The nanobody covered a patch of Cytochrome C biogenesis protein, from Betaproteobacteria, where a helix ran into a loop with exposed backbone groups. Beside that loop lay aromatic side chains on a strand, with charged residues around the rim.

Target sequence: MNKLLMVMTTFPDAAKAQVAAEGIVAQRLGACVKQLAPCTSIYRWESNVESTQEVPLLIATSAACYAALEQYILTQHPYQVPEIVAWPLERALPAYADWVIQEAGGVSNV

Starting nanobody: AVQLQASGGGFVQPGGSLRLSCAASGFSISTYNMGWFRQAPGKEREFVSAISKDGVRTYYADSVKGRFTISRDNSKNTVYLQMNSLRAEDTATYYCAASRGRRLDVEEDYEYWGQGTQVTVSS

Computed backbone of the complex, before any changes:
Amino acid sequence: MNKLLMVMTTFPDAAKAQVAAEGIVAQRLGACVKQLAPCTSIYRWESNVESTQEVPLLIATSAACYAALEQYILTQHPYQVPEIVAWPLERALPAYADWVIQEAGGVSNV
Amino acid sequence: AVQLQASGGGFVQPGGSLRLSCAASGFSISTYNMGWFRQAPGKEREFVSAISKDGVRTYYADSVKGRFTISRDNSKNTVYLQMNSLRAEDTATYYCAASRGRRLDVEEDYEYWGQGTQVTVSS
Repeated sequence: MNKLLMVMTTFPDAAKAQVAAEGIVAQRLGACVKQLAPCTSIYRWESNVESTQEVPLLIATSAACYAALEQYILTQHPYQVPEIVAWPLERALPAYADWVIQEAGGVSNV
Repeated sequence: AVQLQASGGGFVQPGGSLRLSCAASGFSISTYNMGWFRQAPGKEREFVSAISKDGVRTYYADSVKGRFTISRDNSKNTVYLQMNSLRAEDTATYYCAASRGRRLDVEEDYEYWGQGTQVTVSS
């Protein structure tokens, strides 16, 4: 049984986020991508505290797809250091989990 | 004085190749992201490509992906743009620029700019 992951990344605007989200699903690198409402990100960069608007994506995928998903996001992401993080889904409805494994079929479990 | 000197432009037929160079003086590119922008007559300047200061990340406009390759040589304080499979729509003045911002494709984040080199793609 493949493990499920939730992957988060943030884009500088909704247009770029949407292009990435559509590509992720089209290439079967994730089963579902939620494009969230814009958030305010506060962080330190080059010794300055910055406050910017960003658009988060939440991506349901399999552990098997993660490496390919990460590489795809990197080709779409305009940041020097993009935020790309993942956490395992400890529990999931079995039918949902089966669907995610089916739709995120980039790399087999062999 | 800080200067970025772009060179390598010229006339080329469709399908041809050119390699642009951008030599920096007055600062070290090792702490900067480096980028290429272009402007055709009567159009706004647009992003072409960027490479992060550590060389790990490269980022390309969709219109040039697969045809253009950006690289850097910090020992020569120079950034390059290899342009293959050139098309008429690639005709423009190409500018190199340097940024310390985290957004690679935002021209407002670029603090030093070269004067540009002309690329003309025509049969």

All structures and binding outcomes here came from computation, not measurement. Residues were numbered sequentially along each chain, not by an antibody scheme. At each step, a script made one or two swaps in the current lead, the best binder so far.

## Step 1: Positions 52 and 103

With serine 52 to tryptophan and arginine 103 to asparagine in place, predicted binding fell. In CDR2, Trp52 lay against target Pro78, Tyr79 and Gln80, where serine had only grazed Gln80. In CDR3, Asn103 kept target Tyr79 and added Pro78. Losses elsewhere, including binder Lys53's salt bridge to target Glu46, may have outweighed these gains.

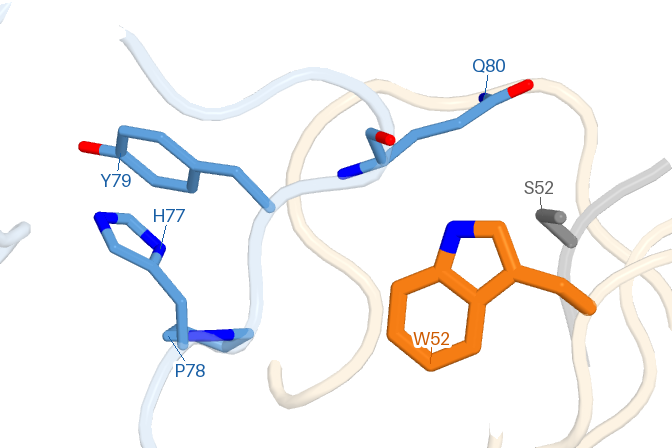
Serine 52 (gray) to tryptophan (orange), with target His77, Pro78, Tyr79 and Gln80 (blue). These views use one predicted model apiece and draw its polar contacts as dashes; only those that persist from model to model count as bonds in the text.

## Step 2: Position 104

In this binder, leucine 104 to valine sharply reduced predicted binding. Leu104 in CDR3 had rested on target Pro78, Tyr79 and Gln80, its backbone hydrogen-bonded to that of Pro78. The variant could not be placed reliably; perhaps the shorter, beta-branched valine fitted this loop poorly.

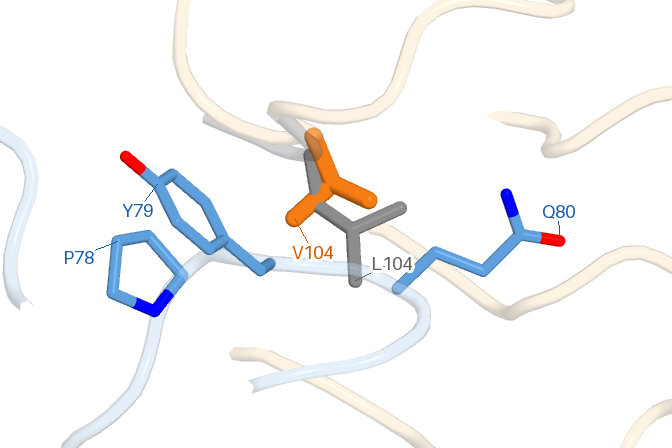
Leucine 104 to valine, with target Pro78, Tyr79 and Gln80.

## Step 3: Position 59

The predicted effect of tyrosine 59 to histidine on binding was unfavorable. This CDR2 residue still touched target His77 and Pro78, and gained a hydrogen bond to the His77 backbone. The contacts did not explain the decline.

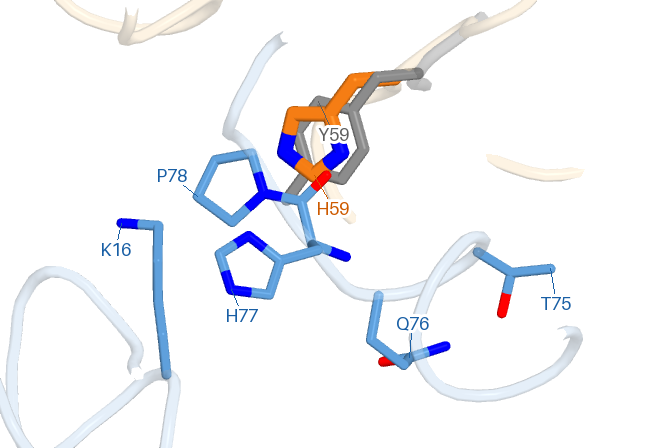
Tyrosine 59 to histidine, with target Gln76, His77 and Pro78.

## Step 4: Positions 53 and 107

With lysine 53 to aspartate and glutamate 107 to threonine, computed binding stayed about level. Position 53 in CDR2 traded its salt bridge with target Glu46 for a hydrogen bond to Gln80, possibly an even exchange. Position 107 in CDR3 made no lasting contact either way. Neither swap was kept.

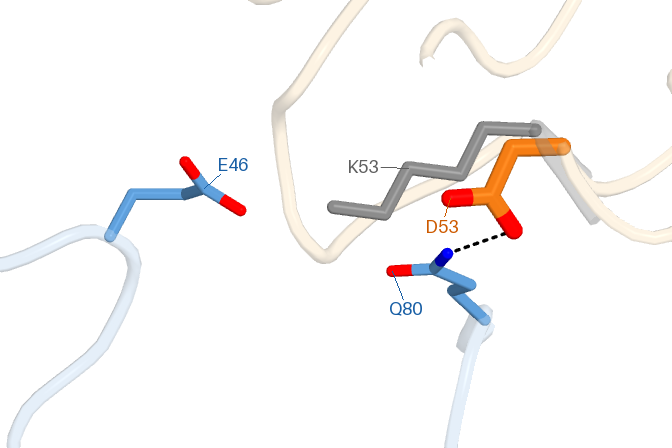
Lysine 53 to aspartate, with target Glu46 and Gln80.

## Step 5: Position 57

Swapping arginine 57 to valine greatly reduced modelled binding. From CDR2, Arg57 had hydrogen-bonded to the backbone of target Leu74, His77 and Tyr79 while leaning on Leu74 and Pro82. Valine retained only Pro82. New contacts elsewhere with target Gln80 did not compensate, suggesting that this site preferred a long hydrogen-bond donor.

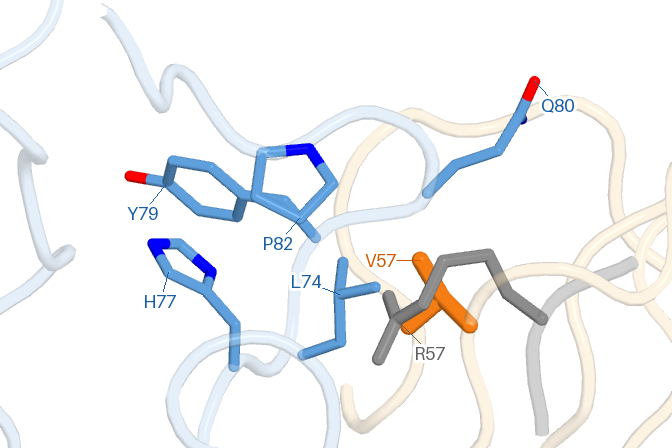
Arginine 57 to valine, with target Leu74, His77, Tyr79 and Pro82.

## Step 6: Positions 57 and 105

The computed effect of arginine 57 to valine with aspartate 105 to isoleucine was strongly unfavorable. No dependable bound arrangement emerged. The nonpolar replacements could supply neither Arg57's hydrogen bonds nor the salt bridge from CDR3 Asp105 to target Lys16, though the valine alone had already been very costly.

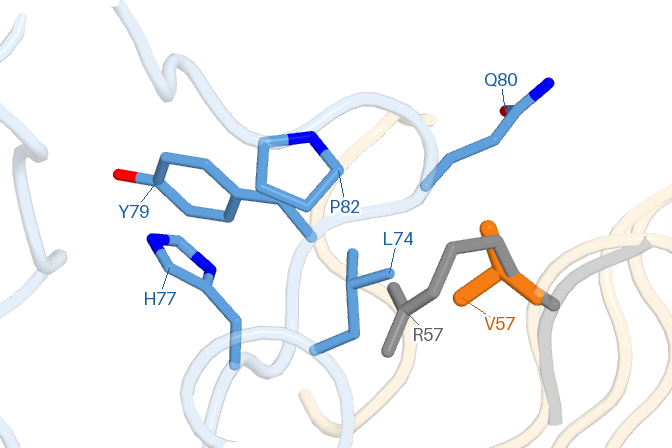
Arginine 57 to valine, overlaid on the earlier pose, with target Leu74, His77, Tyr79 and Pro82.

## Step 7: Positions 103 and 104

With arginine 103 to leucine and leucine 104 to glutamine, predicted binding fell steeply. Both original residues had touched target Tyr79, and the variant's placement was too uncertain to read new contacts. A polar glutamine may have suited leucine's packing site badly, but the swaps were not separated.

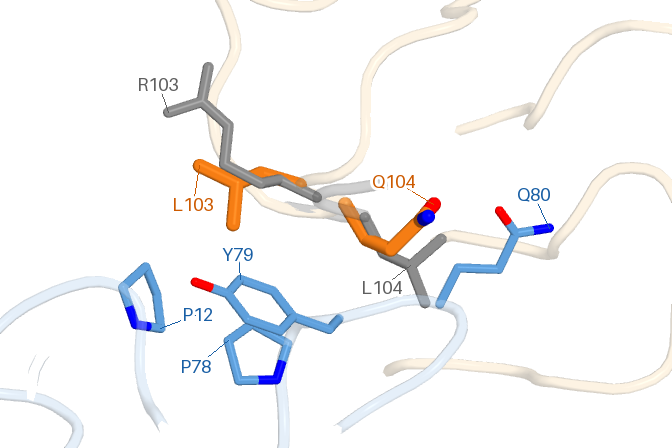
Arginine 103 to leucine and leucine 104 to glutamine, with target Pro78, Tyr79 and Gln80.

## Step 8: Position 33

In this binder, asparagine 33 to alanine boosted predicted binding. The CDR1 residue exchanged a hydrogen bond to target Gln80 for simple packing, and the backbone of binder Gly101 gained a hydrogen bond to Gln80. The smaller side chain may have let that glutamine settle against CDR3. This became the current lead.

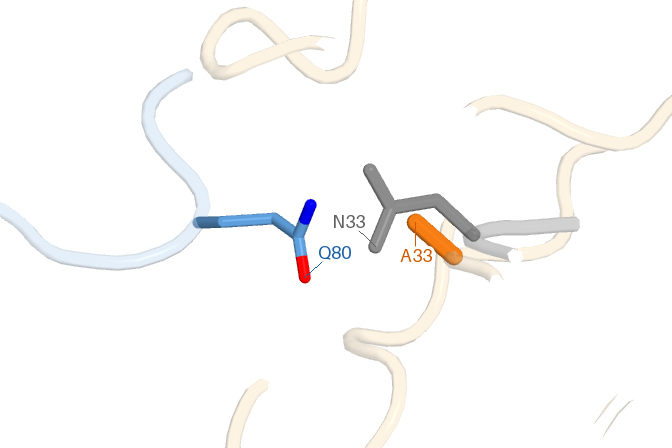
Asparagine 33 to alanine, with target Gln80.

## Step 9: Position 100

For arginine 100 to tyrosine, the expected effect on binding was unfavorable. This CDR3 position kept its backbone hydrogen bond to target Trp45, and binder Ser52 gained packing against target Gln80. Neither observation accounted for the loss.

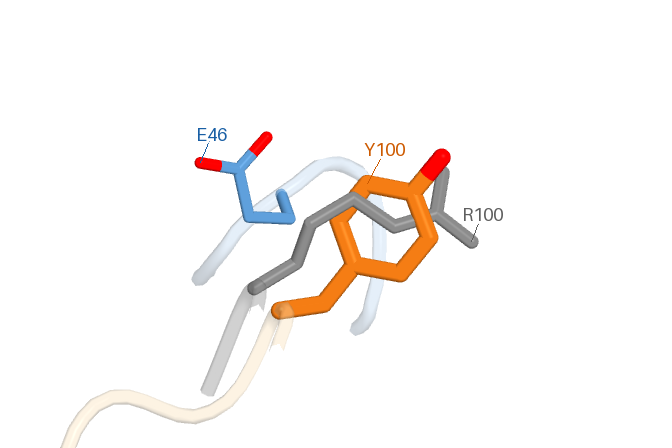
Arginine 100 to tyrosine, with target Glu46.

## Step 10: Position 57

With arginine 57 to lysine in place, modelled binding rose. Lysine gave up the hydrogen bond to target Leu74 but kept those to the His77 and Tyr79 backbone, and lay along Leu74, Gln80 and Pro82. Its slimmer charged tip may have fitted more comfortably. Lys57 joined Ala33 in the current lead.

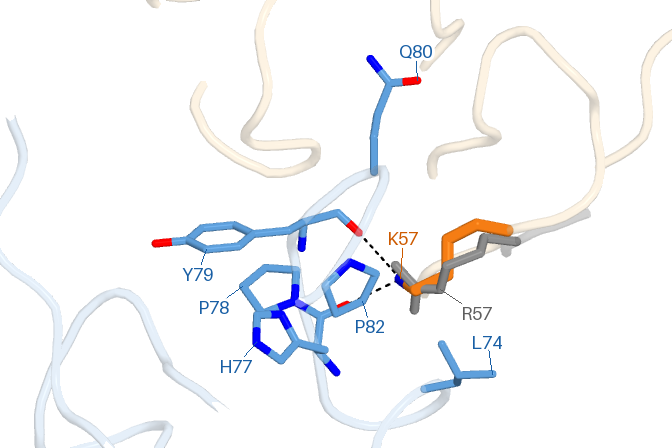
Arginine 57 to lysine, with target Leu74, His77, Tyr79, Gln80 and Pro82.

## Step 11: Positions 33 and 59

Together, alanine 33 to leucine and tyrosine 59 to asparagine greatly reduced predicted binding. Ala33 had touched target Gln80, while Tyr59 had covered target Gln76, His77 and Pro78. The variant gave no trustworthy complex, so crowding at 33 and loss of the ring at 59 both remained possible causes.

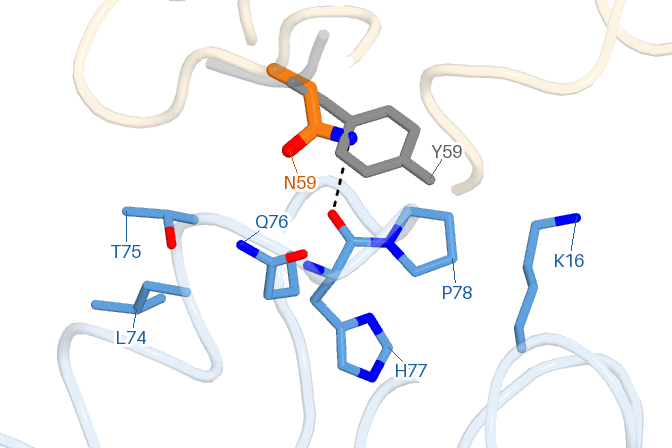
Tyrosine 59 to asparagine, with target Gln76, His77 and Pro78.

## Step 12: Position 102

The predicted effect of arginine 102 to valine was strongly unfavorable. This CDR3 position still met target Tyr43, Trp45 and Tyr79 and kept its backbone bond to Gln80. It lost the salt bridge to target Glu54 and the hydrogen bond to Tyr43, suggesting that nonpolar contact could not replace arginine's charged end.

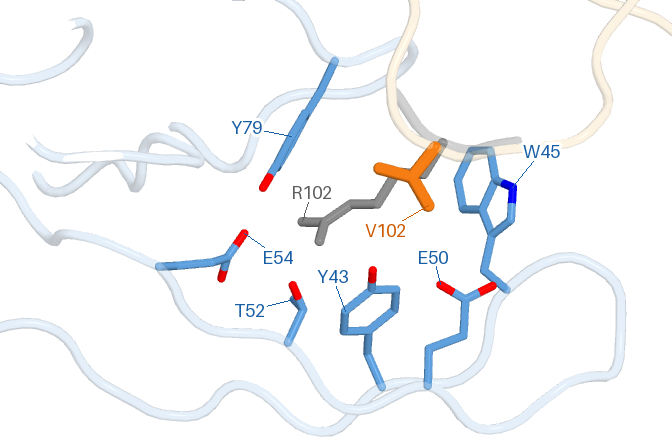
Arginine 102 to valine, with target Tyr43, Trp45, Glu54 and Tyr79.

## Step 13: Positions 56 and 103

With valine 56 to glycine and arginine 103 to serine, computed binding rose. Position 56 in CDR2 had no persistent target contact before or after, and Ser103 touched target Tyr79 as arginine had. The contacts left the gain unexplained. Both swaps entered the current lead.

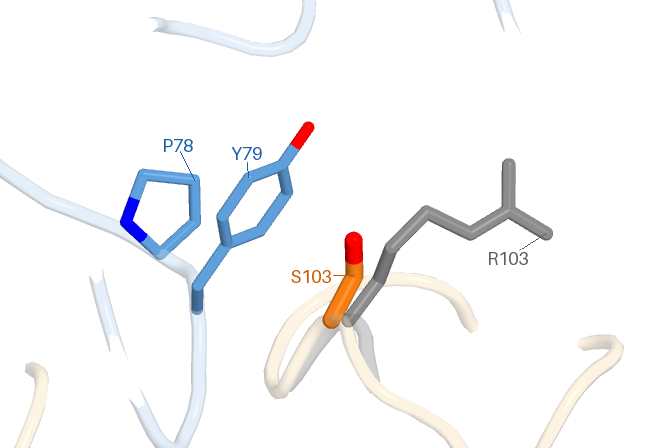
Arginine 103 to serine, with target Pro78 and Tyr79.

## Step 14: Position 103

Returning serine 103 to arginine reduced predicted binding. Both residues touched target Tyr79, so the reason was unclear. Because binder Gly56 stayed in place, however, this reversal isolated a benefit from serine itself.

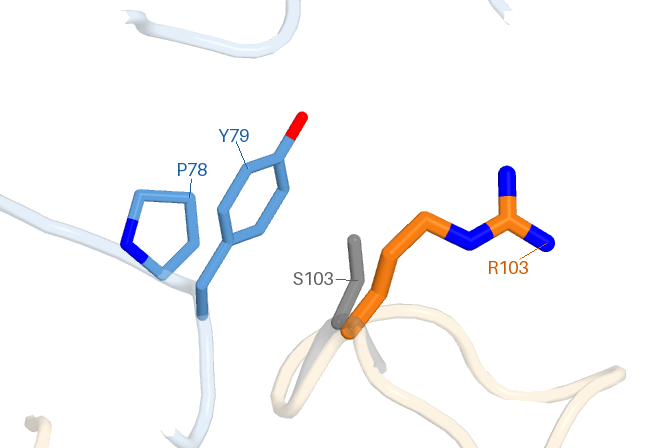
Serine 103 to arginine, with target Pro78 and Tyr79.

## Step 15: Position 105

The modelled effect of aspartate 105 to serine was unfavorable. The salt bridge to target Lys16 gave way to glancing contact with Lys16 and Pro78, and binder Ala33 came off target Gln80. Framework Lys65 gained a hydrogen bond to target Thr75, but the lost charge pair probably mattered more.

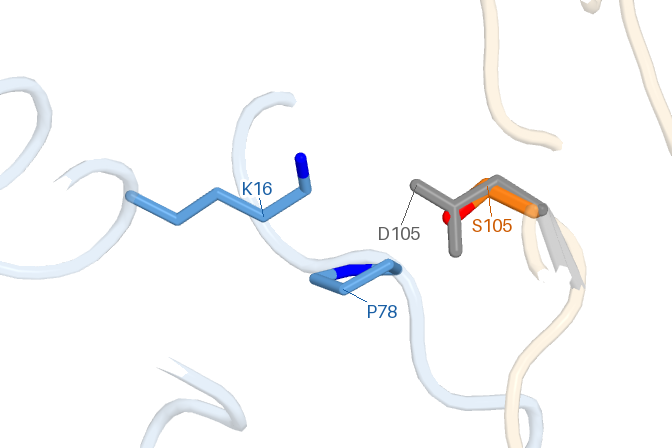
Aspartate 105 to serine, with target Lys16 and Pro78.

## Step 16: Positions 103 and 104

With serine 103 to arginine and leucine 104 to phenylalanine, expected binding fell sharply. Both positions kept their partners on the target loop, so the contacts offered no explanation. The drop exceeded that for arginine alone, suggesting an added cost from phenylalanine.

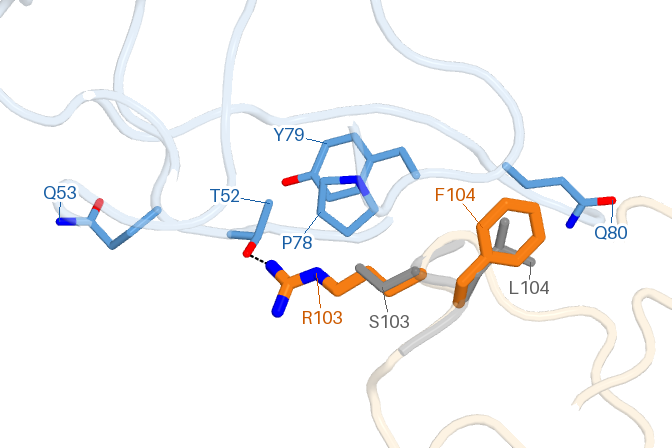
Serine 103 to arginine and leucine 104 to phenylalanine, with target Pro78, Tyr79 and Gln80.

## Step 17: Positions 53 and 57

In this binder, lysine 53 to aspartate with lysine 57 to arginine reduced computed binding. Arg57 regained its hydrogen bond to target Leu74, but position 53 lost its bonds to target Glu46 and Gln80. Binder Ala33 and Ser52 also stopped packing against that glutamine. Earlier steps pointed toward the arginine, although either swap could have contributed.

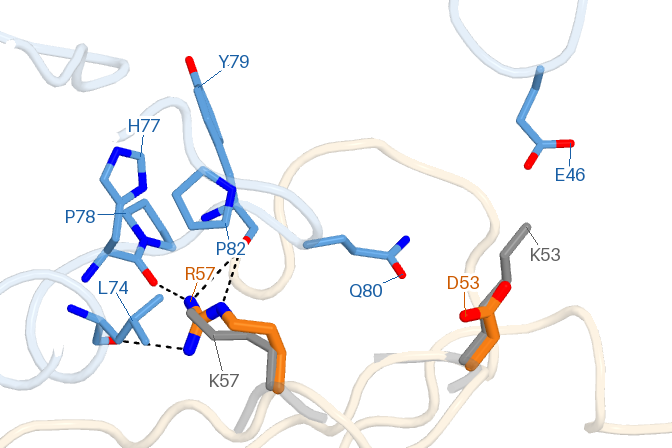
Lysine 53 to aspartate and lysine 57 to arginine, with target Glu46, Leu74 and Gln80.

## Step 18: Position 57

For lysine 57 to leucine, the predicted effect on binding was unfavorable. Leucine kept contact with target Leu74 and Pro82 and added Gln80, but could not hydrogen-bond to the His77 and Tyr79 backbone. As with valine, the missing donor was the likely cost.

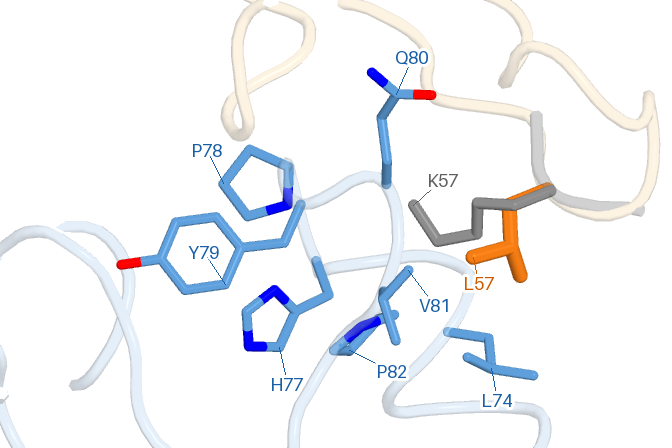
Lysine 57 to leucine, with target Leu74, His77, Tyr79, Gln80 and Pro82.

## Step 19: Position 104

With leucine 104 to phenylalanine alone, modelled binding fell. The new residue preserved leucine's contacts with target Pro78, Tyr79 and Gln80, yet binder Ala33, Ser52 and Lys53 each lost an interaction with Gln80. The bulkier ring may have disturbed the fit around that residue.

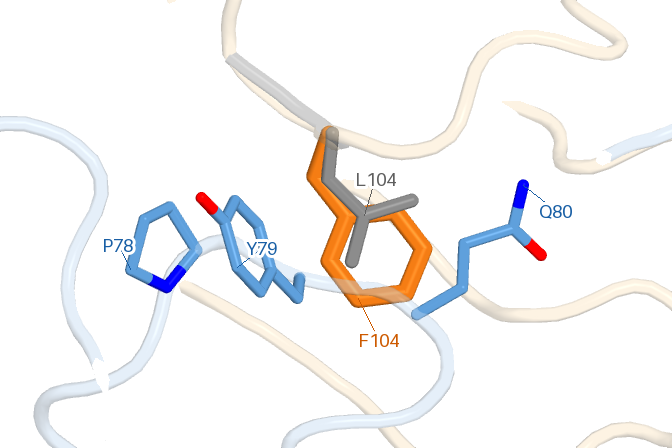
Leucine 104 to phenylalanine, with target Pro78, Tyr79 and Gln80.

## What the predictions favored

The best design carried asparagine 33 to alanine, valine 56 to glycine, arginine 57 to lysine and arginine 103 to serine. Its predicted binding was far better than the starting nanobody's, and its interface was modelled with confidence.

Final nanobody: AVQLQASGGGFVQPGGSLRLSCAASGFSISTYAMGWFRQAPGKEREFVSAISKDGGKTYYADSVKGRFTISRDNSKNTVYLQMNSLRAEDTATYYCAASRGRSLDVEEDYEYWGQGTQVTVSS

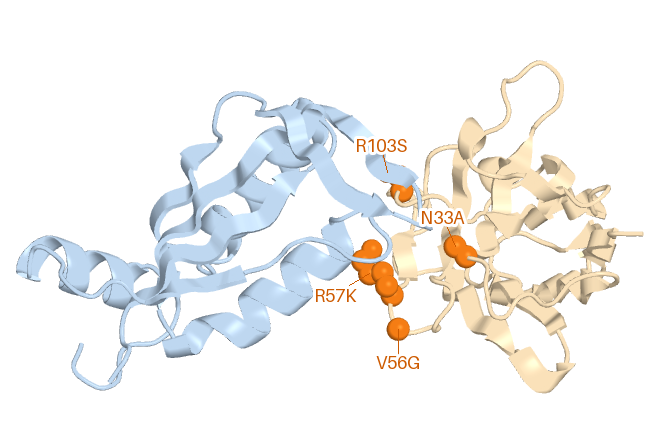
The final complex, with the target pale blue, the binder pale orange and the changed side chains as orange spheres.

The predictions favored a binder that gripped the target loop from His77 to Pro82 through both backbone bonds and close packing. On the binder, that meant a long hydrogen-bond donor at 57, preferably lysine, with tyrosine at 59 and leucine at 104. Small side chains were preferred at 33 and 103, where alanine met target Gln80 and serine met target Tyr79. Around the loop, the predictions favored pairing binder Arg102 with target Glu54 and Tyr43, pairing binder Asp105 with target Lys16, and keeping binder Arg100.

They argued against nonpolar side chains at 57, removing the charge at 102 or 105, and either shrinking or enlarging Leu104. Extra contacts alone were a poor guide, since several variants added one and still lost predicted binding.